The target is ribosome-binding factor A.

Target sequence: MSELRVNRLAEQIKKEITYVLATKVKNHDLGFVTVTEVALTGDYSQAKVFYTVLGGEREKEKTKEAFKKIKGFVKSEVAKKIKIRKFPELIFQYDTTAEYALHIESLIASVSKKENNEE

Starting antibody Fv, with the heavy and light chains each numbered sequentially: VH: EVQLVQSGAEVKKPGESLKISCKGSGYSFTSYYIGWVRQMPGKGLEWMGDIDPSDSETYYSEKFKVQVTISADKSISTAYLQWSSLKASDTAMYYCARLASPIMLYFLYWGQGTLVTVSS VL: DIVMTQTPLSLSVTPGQPASISCRSSQSLEIDPDISALHWYLQKPGQSPQLLIYEASNRFEGVPDRFSGSGSGTDFTLKISRVEAEDVGVYYCMQELEDPLTFGQGTKVEIK

Predicted starting complex, target first:
Amino acid sequence: MSELRVNRLAEQIKKEITYVLATKVKNHDLGFVTVTEVALTGDYSQAKVFYTVLGGEREKEKTKEAFKKIKGFVKSEVAKKIKIRKFPELIFQYDTTAEYALHIESLIASVSKKENNEE
Amino acid sequence: EVQLVQSGAEVKKPGESLKISCKGSGYSFTSYYIGWVRQMPGKGLEWMGDIDPSDSETYYSEKFKVQVTISADKSISTAYLQWSSLKASDTAMYYCARLASPIMLYFLYWGQGTLVTVSS
Amino acid sequence: DIVMTQTPLSLSVTPGQPASISCRSSQSLEIDPDISALHWYLQKPGQSPQLLIYEASNRFEGVPDRFSGSGSGTDFTLKISRVEAEDVGVYYCMQELEDPLTFGQGTKVEIK
């Protein structure tokens, strides 16, 4: 019933955040960020924005601090495009699921490469 | 089951104050907006405004913004519609209704209505 | 404000015959390519309004399948395939796209 409408709102927020981060944010510490998923809380008060960033733990920490500085700007810019009464607060979280998935793919690739070399 | 039960009919004179109520049950009261809809005798439906009971933020039609006050008491799961000084033109049926969600602004469940009659 | 215009304002129908109600908005009600901010209510005599159709074409729970909604953009239609005595009342369309939420004038359906 409402699931389609909620999912489309979440995808629209993801699209607009991605655009704002790519085109309107000039914070050097943000890094090379990819937004992987947006999930709305059940009361629609918060949008959890999952992301990954290229690099190690130092880059992850820089990105985390950059989001603290820019999240109000990002919310404001995205809210201009998305017409709802109360635009949710943005909560940026590092996507550990994506990191785990990339790790597994790396292990699979290294096994495949090893098998080819031993032919 | 979801229920919205409104206070009883009112007969008032011009200039009197009035506060009518809408008590919600069968759901989490603070999770859904409560709206108020006016129906003048023999006329259609008019949206007056709604309230988010979780923080008491209100949304008014400009037509009604200075004429009524919408409020809620979440401790008793009740929303209110209030006039400080009634006019004869306030004679109408008033419905409360629960919206589908904070982002889907259509009315799923309706109260039984409160008839307000204002005459000298 | 978005103006909602219903036609006809009154409809007299022989039992078992179809009925069709038009709702036209002063601007597009498209939220998304396949989601319209347009809803239909029925107010039976002496009763509160009740939701029939939400988002142009979805029947609310308990609504008989003889009721159907269609349309997009600015033009919407509610159809009753075979009118029954219990369908008597006033039908309202409503837009949710922007505040103030606005209703059509209503269409009174009667049995002749």
């Amino acid at each position: 019933m409402s699931e389609l409408r909620v999912n489309r709102l979440a995808e629209q927020i993801k699209k607009e955040i991605t655009y704002v981060l790519a085109t309107k944010v000039k914070n050097h510490d943000l890094g090379f960020v990819t937004v992987t998923e947006v999930a709305l809380t059940g009361d629609y008060s918060q949008a959890k924005v999952f992301y990954t960033v290229l690099g190690g733990e130092r880059e992850k920490e820089k990105t985390k601090e950059a989001f603290k500085k820019i999240k109000g700007f990002v919310k404001s810019e995205v809210a201009k495009k998305i017409k709802i009464r109360k635009f949710p607060e943005l909560i940026f979280q590092y996507d550990t699921t994506a990191e785990y998935a990339l790790h597994i793919e790396s292990l699979i690739a290294s096994v495949s490469k090893k098998e080819n070399n031993e032919e | 089951e979801v229920q919205l039960v409104q206070s009883g009919a009112e007969v008032k004179k011009p200039g009197e104050s009035l506060k009518i109520s809408c008590k919600g049950s069968g759901y989490s009261f603070t999770s859904y907006y409560i709206g108020w809809v006016r129906q003048m005798p023999g006329k259609g439906l008019e949206w007056m405004g709604d309230i988010d009971p979780s923080d008491s933020e209100t949304y008014y039609s400009e037509k009604f913004k200075v004429q009524v006050t919408i409020s809620a008491d979440k401790s008793i799961s009740t929303a209110y519609l209030q006039w400080s000084s009634l006019k004869a033109s306030d004679t109408a049926m008033y419905y409360c209704a629960r919206l589908a969600s904070p982002i889907m602004l259509y009315f799923l469940y309706w109260g039984q209505g409160t008839l307000v009659t204002v005459s000298s | 404000d978005i103006v909602m215009t219903q036609t006809p304002l009154s409809l007299s129908v022989t039992p078992g015959q179809p009925a069709s109600i038009s709702c036209r908005s002063s601007q597009s009600l498209e939220i998304d390519p396949d989601i319209s901010a347009l809803h239909w209510y029925l107010q039976k005599p002496g009763q509160s309004p009740q939701l029939l159709i939400y988002e142009a074409s979805n029947r609310f729970e308990g609504v008989p399948d003889r009721f159907s909604g269609s349309g997009s953009g600015t033009d919407f239609t509610l159809k009753i395939s075979r009118v029954e005595a219990e369908d008597v009342g006033v039908y309202y369309c409503m837009q949710e796209l922007e505040d103030p939420l606005t209703f059509g004038q209503g269409t009174k359906v009667e049995i002749k």

All structures and binding outcomes here are predicted from modelled complexes, not measured.

## Mutant 1

With heavy Y59A and light I31D, the modelled interface deteriorates relative to the starting design, which remains the template. Heavy Tyr59 lies against target Arg85, which alanine scarcely reaches. Light Ile31 grazes target Arg5, whereas aspartate finds no lasting partner. Both substitutions remove nonpolar surface beside an arginine, a plausible source of the loss.

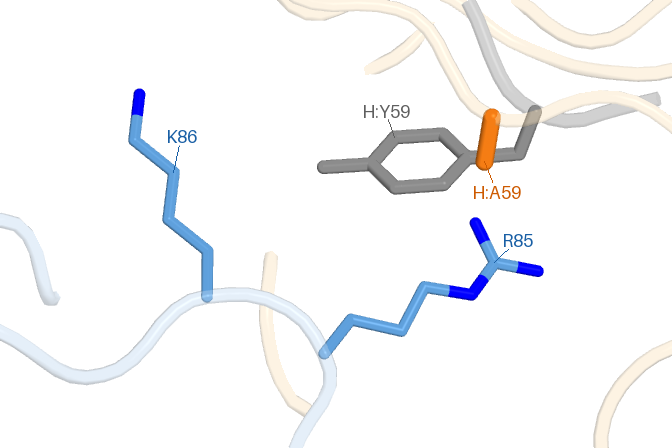
Heavy Y59A beside target Arg85 and Lys86, with the old side chain gray, the new one orange and target residues blue. Each close-up shows one of several predicted models, with close polar atoms joined by dashes; the description keeps to bonds found in a majority of the models.

## Mutant 2

Heavy Y59D, S101V and I103W with light I35E are predicted to be severely damaging. In the template, heavy Tyr59 meets target Arg85, heavy Ser101 meets target Tyr44, and light Ile35 meets target Arg5. Heavy Ile103 fits against target Leu9 and Tyr44, where tryptophan may be too bulky. The mutant cannot be placed reliably, so the cause stays uncertain.

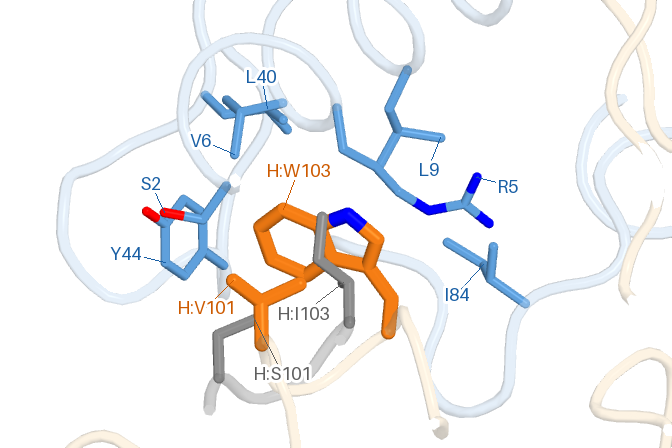
Heavy I103W and S101V among target residues including Arg5, Leu9, Tyr44 and Ile84.

## Mutant 3

Combining heavy S31R and L105R with light I31L and L101F gives a design inferior by the score. Light Leu31 and Phe101 make fuller contact with target Arg5 and Arg85, respectively, and heavy Arg31 brushes target Gly42 and Asp43. However, heavy Arg105 puts a positive charge against target Arg85, where leucine offers a neutral surface. Repulsion may outweigh the added packing.

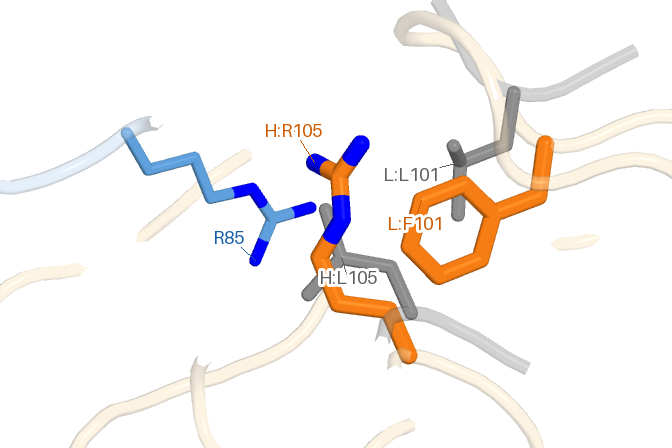
Heavy L105R and light L101F around target Arg85.

## Mutant 4

Heavy M104Y with light I31Q makes the antibody far less likely to bind, by the model. The template's heavy Met104 rests on target Ser2 and Arg5, while light Ile31 only skims that arginine. A rigid ring may fit poorly in place of flexible methionine, but no dependable complex emerges to confirm this.

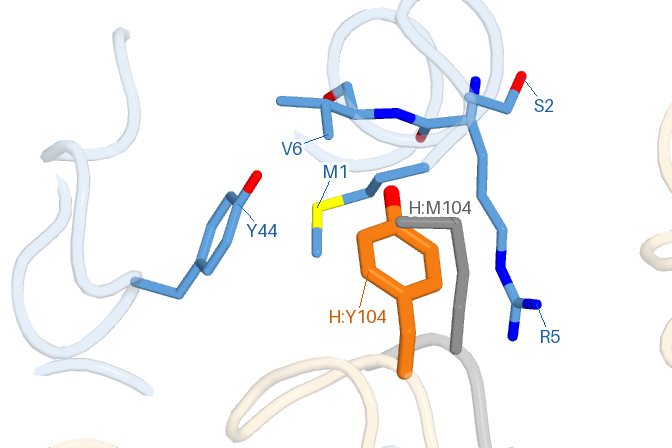
Heavy M104Y near target Met1, Ser2, Arg5, Val6 and Tyr44.

## Mutant 5

The modelled interface deteriorates sharply with heavy D55Q and light E96Y. Each substitution removes an acid from a salt bridge: heavy Asp55 pairs with target Lys86, and light Glu96 with target Arg5. The mutant's orientation is uncertain, but neutral side chains cannot balance these positive charges, which probably contributes.

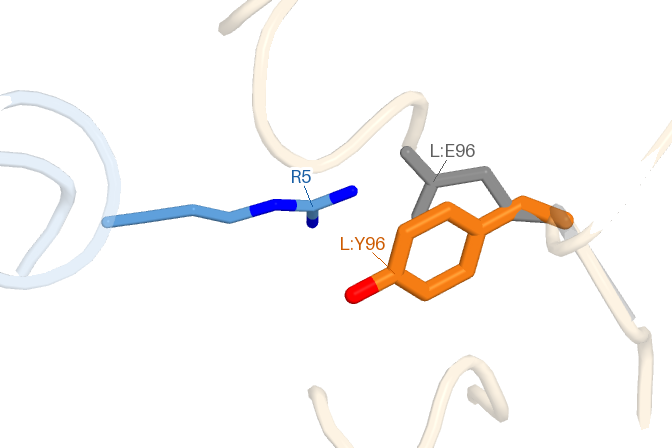
Light E96Y beside target Arg5, with the mutant superimposed on the template's pose.

## Mutant 6

Heavy D52Q, Y59D and L105R together with light D32W are far inferior by the score. In the template, heavy Asp52 forms a salt bridge with target Lys86, as light Asp32 does with target Arg8, while heavy Tyr59 and Leu105 flank target Arg85. The new contacts cannot be read with confidence, but both charge pairing and packing are likely to suffer.

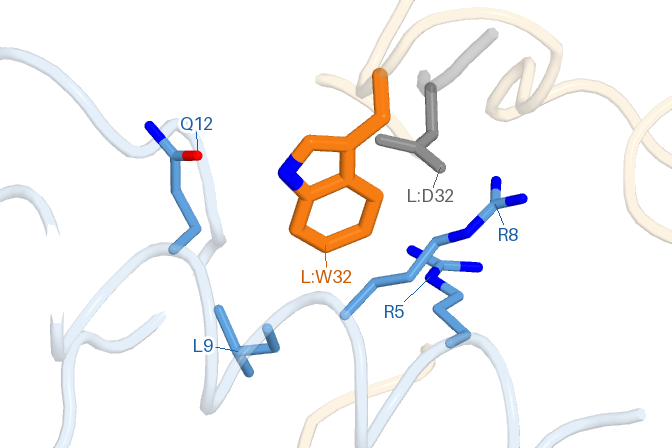
Light D32W with target Arg5, Arg8, Leu9 and Gln12.

## Mutant 7

Heavy S31K and P102R are predicted to be advantageous. Heavy Ser31 has no stable partner, but the longer lysine reaches target Asp43. Heavy Arg102 keeps proline's contact with target Tyr44 and adds a hydrogen bond to the backbone of target Asp43. Long basic side chains seem to suit this acidic spot, even though the arginine approaches the like charge of target Lys86. Both substitutions enter the template.

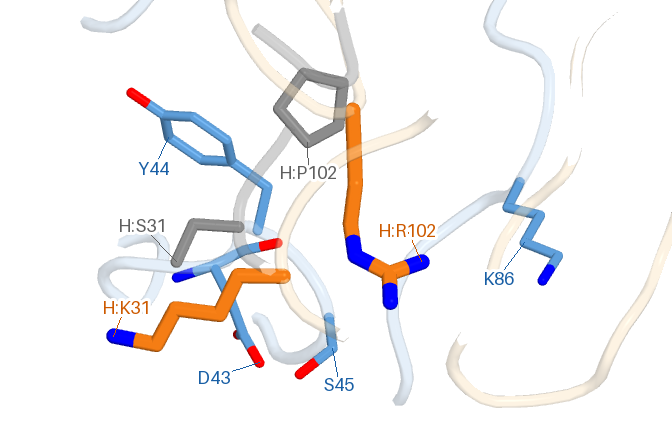
Heavy P102R and S31K beside target Asp43, Tyr44, Ser45 and Lys86.

## Mutant 8

By the model, heavy R102K and L105P make binding less likely. Heavy Lys102 forms a salt bridge with target Asp43 but gives up arginine's backbone hydrogen bond and its contact with target Tyr44. Heavy Pro105 still touches target Arg85, yet heavy Tyr33 no longer does, and heavy Ile103 loses its backbone hydrogen bond to target Arg5. Proline restricts the backbone and may reshape the loop.

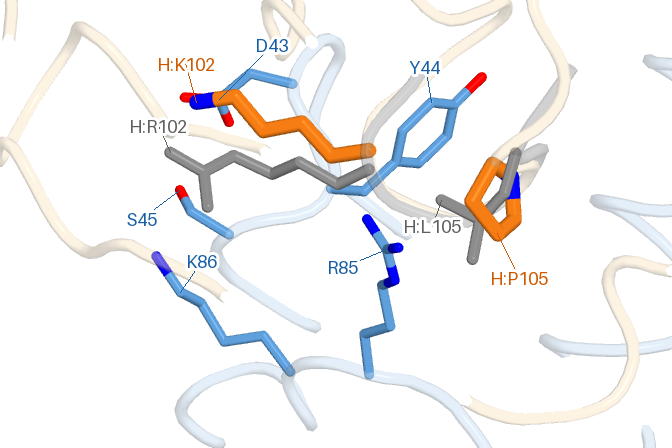
Heavy R102K and L105P with target Asp43, Tyr44, Ser45, Arg85 and Lys86.

## Mutant 9

With heavy M104S and L108D plus light I31L and A37L, the modelled interface improves. Where heavy Met104 leans on target Ser2 and Arg5, the small serine hydrogen-bonds to that arginine and touches target Met1. Heavy Ile103 and Tyr106 also engage target Met1, suggesting a better fit around the target's N-terminus. Light Leu31 settles against target Arg5, light Leu37 just reaches it, and heavy position 108 makes no consistent contact before or after.

The gains apparently outweigh the loss of hydrogen bonds from heavy Arg102 and Ile103 and of the contact between light Tyr54 and target Met1. All four substitutions join the template.

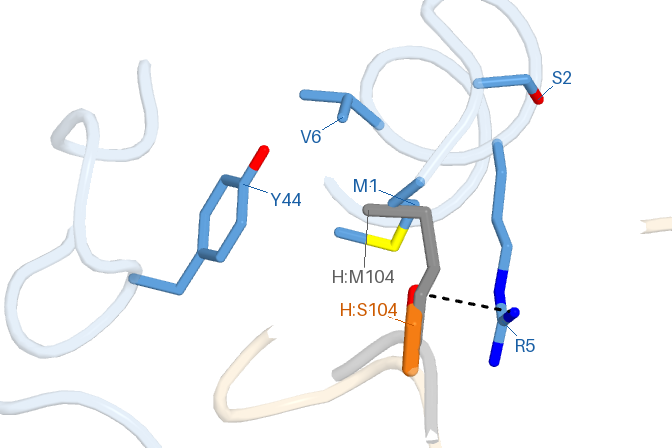
Heavy M104S near target Met1, Ser2, Arg5, Val6 and Tyr44.

## Mutant 10

Heavy Y33F, D52P and L105P with light D99S are predicted to be highly damaging. Heavy Phe33 and Pro105 preserve packing against target Arg85. However, light Ser99 loses the salt bridge to that arginine, and heavy Pro52 loses contact with target Lys86 altogether. Packing alone seems unable to make up for the missing acids around this basic loop.

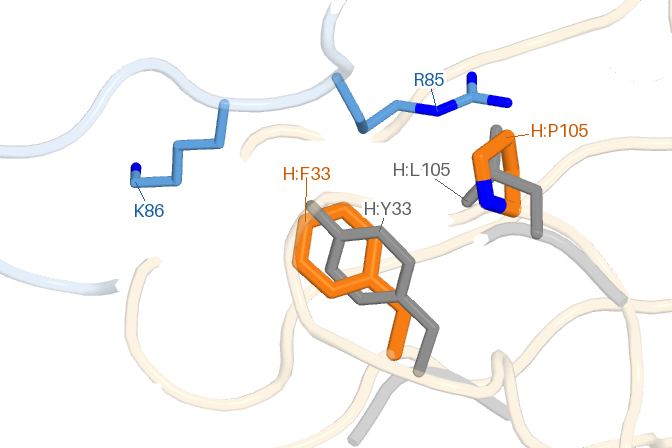
Heavy Y33F and L105P beside target Arg85 and Lys86.

## Mutant 11

The mutant carrying heavy D52E and light I35L is markedly inferior by the score. Heavy Glu52 retains the salt bridge to target Lys86. Light Ile35 spans target Leu4, Arg5 and Arg8, whereas leucine meets only Arg5, and light Tyr54 and Glu55 lose contacts with target Ser2. Isoleucine's branching may fit this helix better, though the longer glutamate could share responsibility. Conservative substitutions need not be harmless.

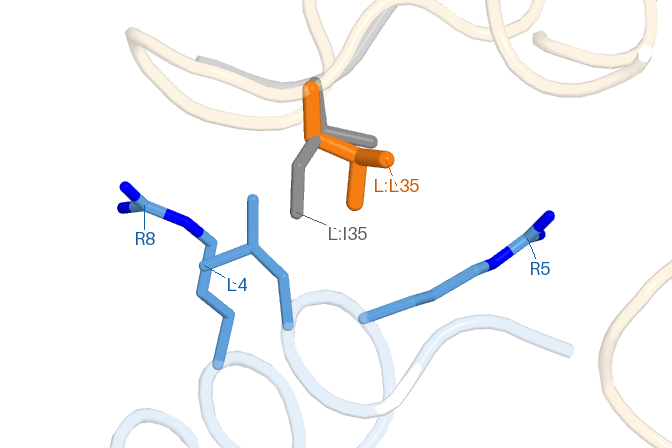
Light I35L with target Leu4, Arg5 and Arg8.

## Mutant 12

Heavy S104M and light L37A restore two starting residues, and the modelled interface deteriorates. Methionine touches target Ser2, Arg5 and Tyr44 but lacks serine's hydrogen bond to the arginine, and heavy Ile103 and Tyr106 release target Met1. Alanine no longer reaches target Arg5. At least one of heavy Ser104 and light Leu37 therefore appears useful, although their effects are not separated.

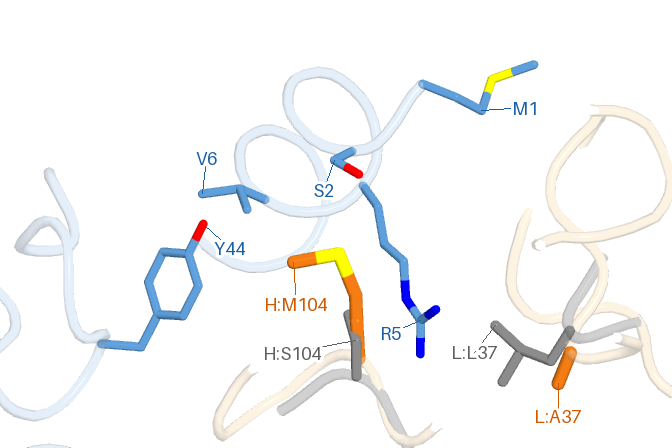
Heavy S104M and light L37A with target Met1, Ser2, Arg5, Val6 and Tyr44.

## Mutant 13

After heavy R102P and light E96D, binding is much less likely, by the model. Heavy Pro102 touches target Tyr44 and removes the like charge near target Lys86, while light Asp96 keeps the salt bridge to target Arg5. These local contacts do not explain the drop. Indirect losses may matter: heavy Tyr33, Ser101 and Tyr106 lose contacts with target Arg85, Tyr44 and Met1, respectively.

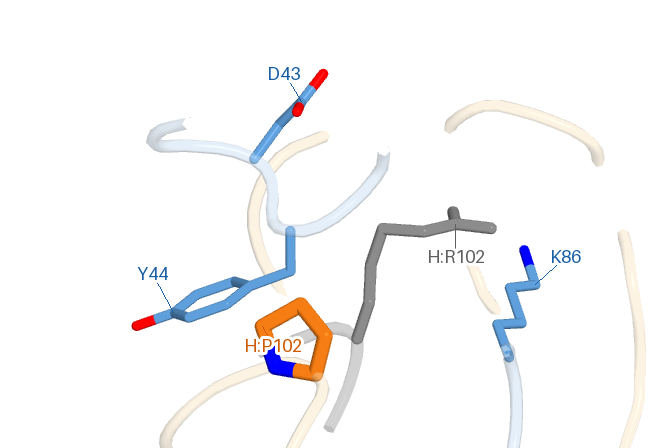
Heavy R102P beside target Asp43, Tyr44 and Lys86.

## Mutant 14

Pairing heavy D55I with light I35A is predicted to be very damaging. Isoleucine cannot reproduce the salt bridge from heavy Asp55 to target Lys86, and alanine is probably too short to cover target Leu4, Arg5 and Arg8 as light Ile35 does. The model settles on no trustworthy arrangement, so both explanations are inferred from the template.

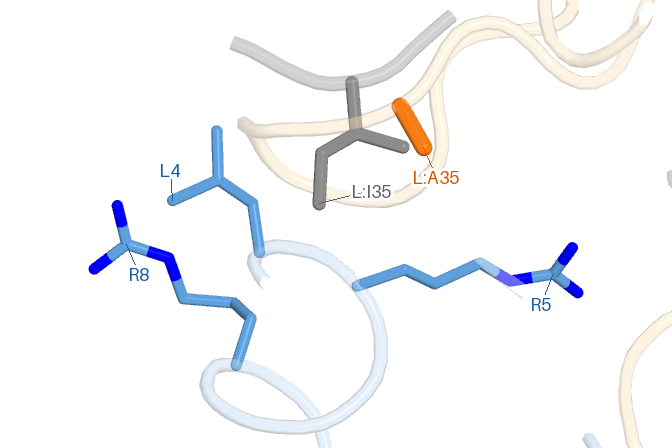
Light I35A with target Leu4, Arg5 and Arg8.

## Mutant 15

Heavy E57Q and I103S cause the modelled interface to deteriorate greatly. Heavy Glu57 pairs with target Lys86, and heavy Ile103 nestles among target Met1, Leu9, Tyr44 and Ile84. Glutamine lacks the charge, and serine offers little to a hydrophobic patch. Either could account for the result, as the mutant's position on the target is unresolved.

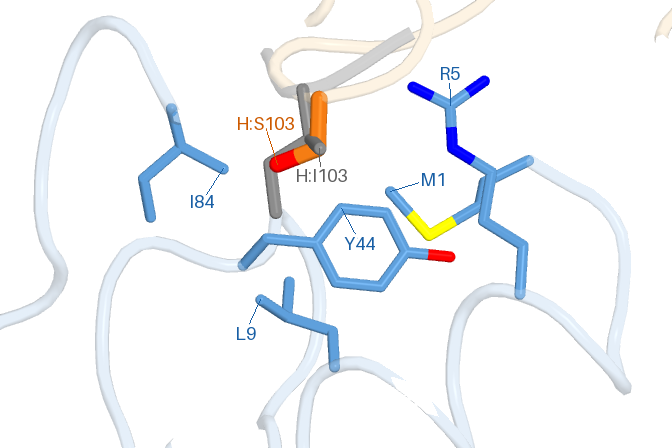
Heavy I103S among target Met1, Arg5, Leu9, Tyr44 and Ile84.

## Mutant 16

Heavy D52Y with S101D is superior by the score. Heavy Tyr52 gives up the salt bridge to target Lys86 but still lies against it, now joined by heavy Tyr33. Heavy Asp55 and Glu57 keep pairing with that lysine, perhaps making another acid dispensable. Heavy Asp101 retains serine's contact with target Tyr44 and adds a hydrogen bond to the backbone of target Met1.

Heavy Lys31 also gains a salt bridge to target Asp43, and heavy Arg102 hydrogen-bonds to the backbone of target Tyr44. Both substitutions are kept, though neither can be credited alone.

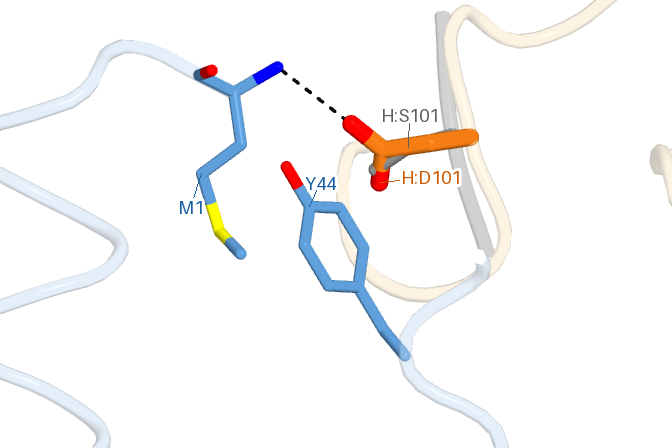
Heavy S101D beside target Met1 and Tyr44.

## The resulting design

Mutant 16 is the best design overall, far superior to the start by the score, and its interface is predicted with confidence. It carries heavy S31K, D52Y, S101D, P102R, M104S and L108D, with light I31L and A37L.

Final sequence: VH: EVQLVQSGAEVKKPGESLKISCKGSGYSFTKYYIGWVRQMPGKGLEWMGDIYPSDSETYYSEKFKVQVTISADKSISTAYLQWSSLKASDTAMYYCARLADRISLYFDYWGQGTLVTVSS VL: DIVMTQTPLSLSVTPGQPASISCRSSQSLELDPDISLLHWYLQKPGQSPQLLIYEASNRFEGVPDRFSGSGSGTDFTLKISRVEAEDVGVYYCMQELEDPLTFGQGTKVEIK

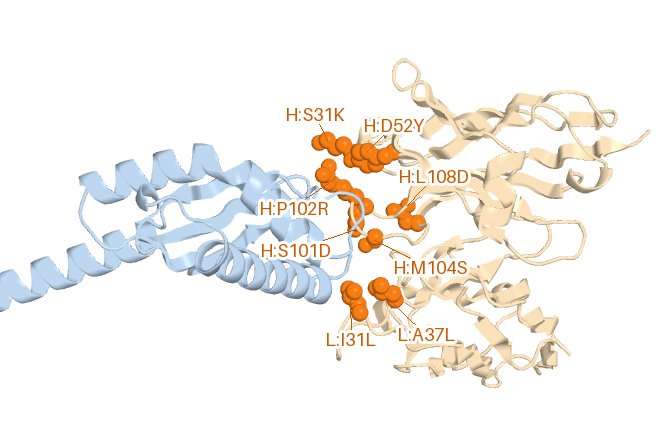
The whole final complex, with the target pale blue, the antibody pale orange and side chains that differ from the start as orange spheres.

The predictions favor acids facing the target's basic residues: light Glu55 and Glu96 for target Arg5, light Asp32 and Asp34 for target Arg8, heavy Asp50 and light Asp99 for target Arg85, and heavy Asp55 and Glu57 for target Lys86. They also favor aromatic or aliphatic packing, from heavy Tyr33, Tyr52, Tyr59 and Leu105 around the basic loop, light Ile35 and Leu37 along the helix, and heavy Ile103 on the hydrophobic patch.

Near target Asp43 and Tyr44, the preference turns to long basic side chains, heavy Lys31 and Arg102. Toward the target's N-terminus, it is for short hydrogen-bonding ones, heavy Asp101 and Ser104.

Because substitutions come in groups, the cautions are provisional. The predictions disfavor neutralizing the retained interface acids, replacing isoleucine at heavy 103 or light 35, removing the ring at heavy 59, adding bulk at heavy 104, and placing arginine or proline at heavy 105.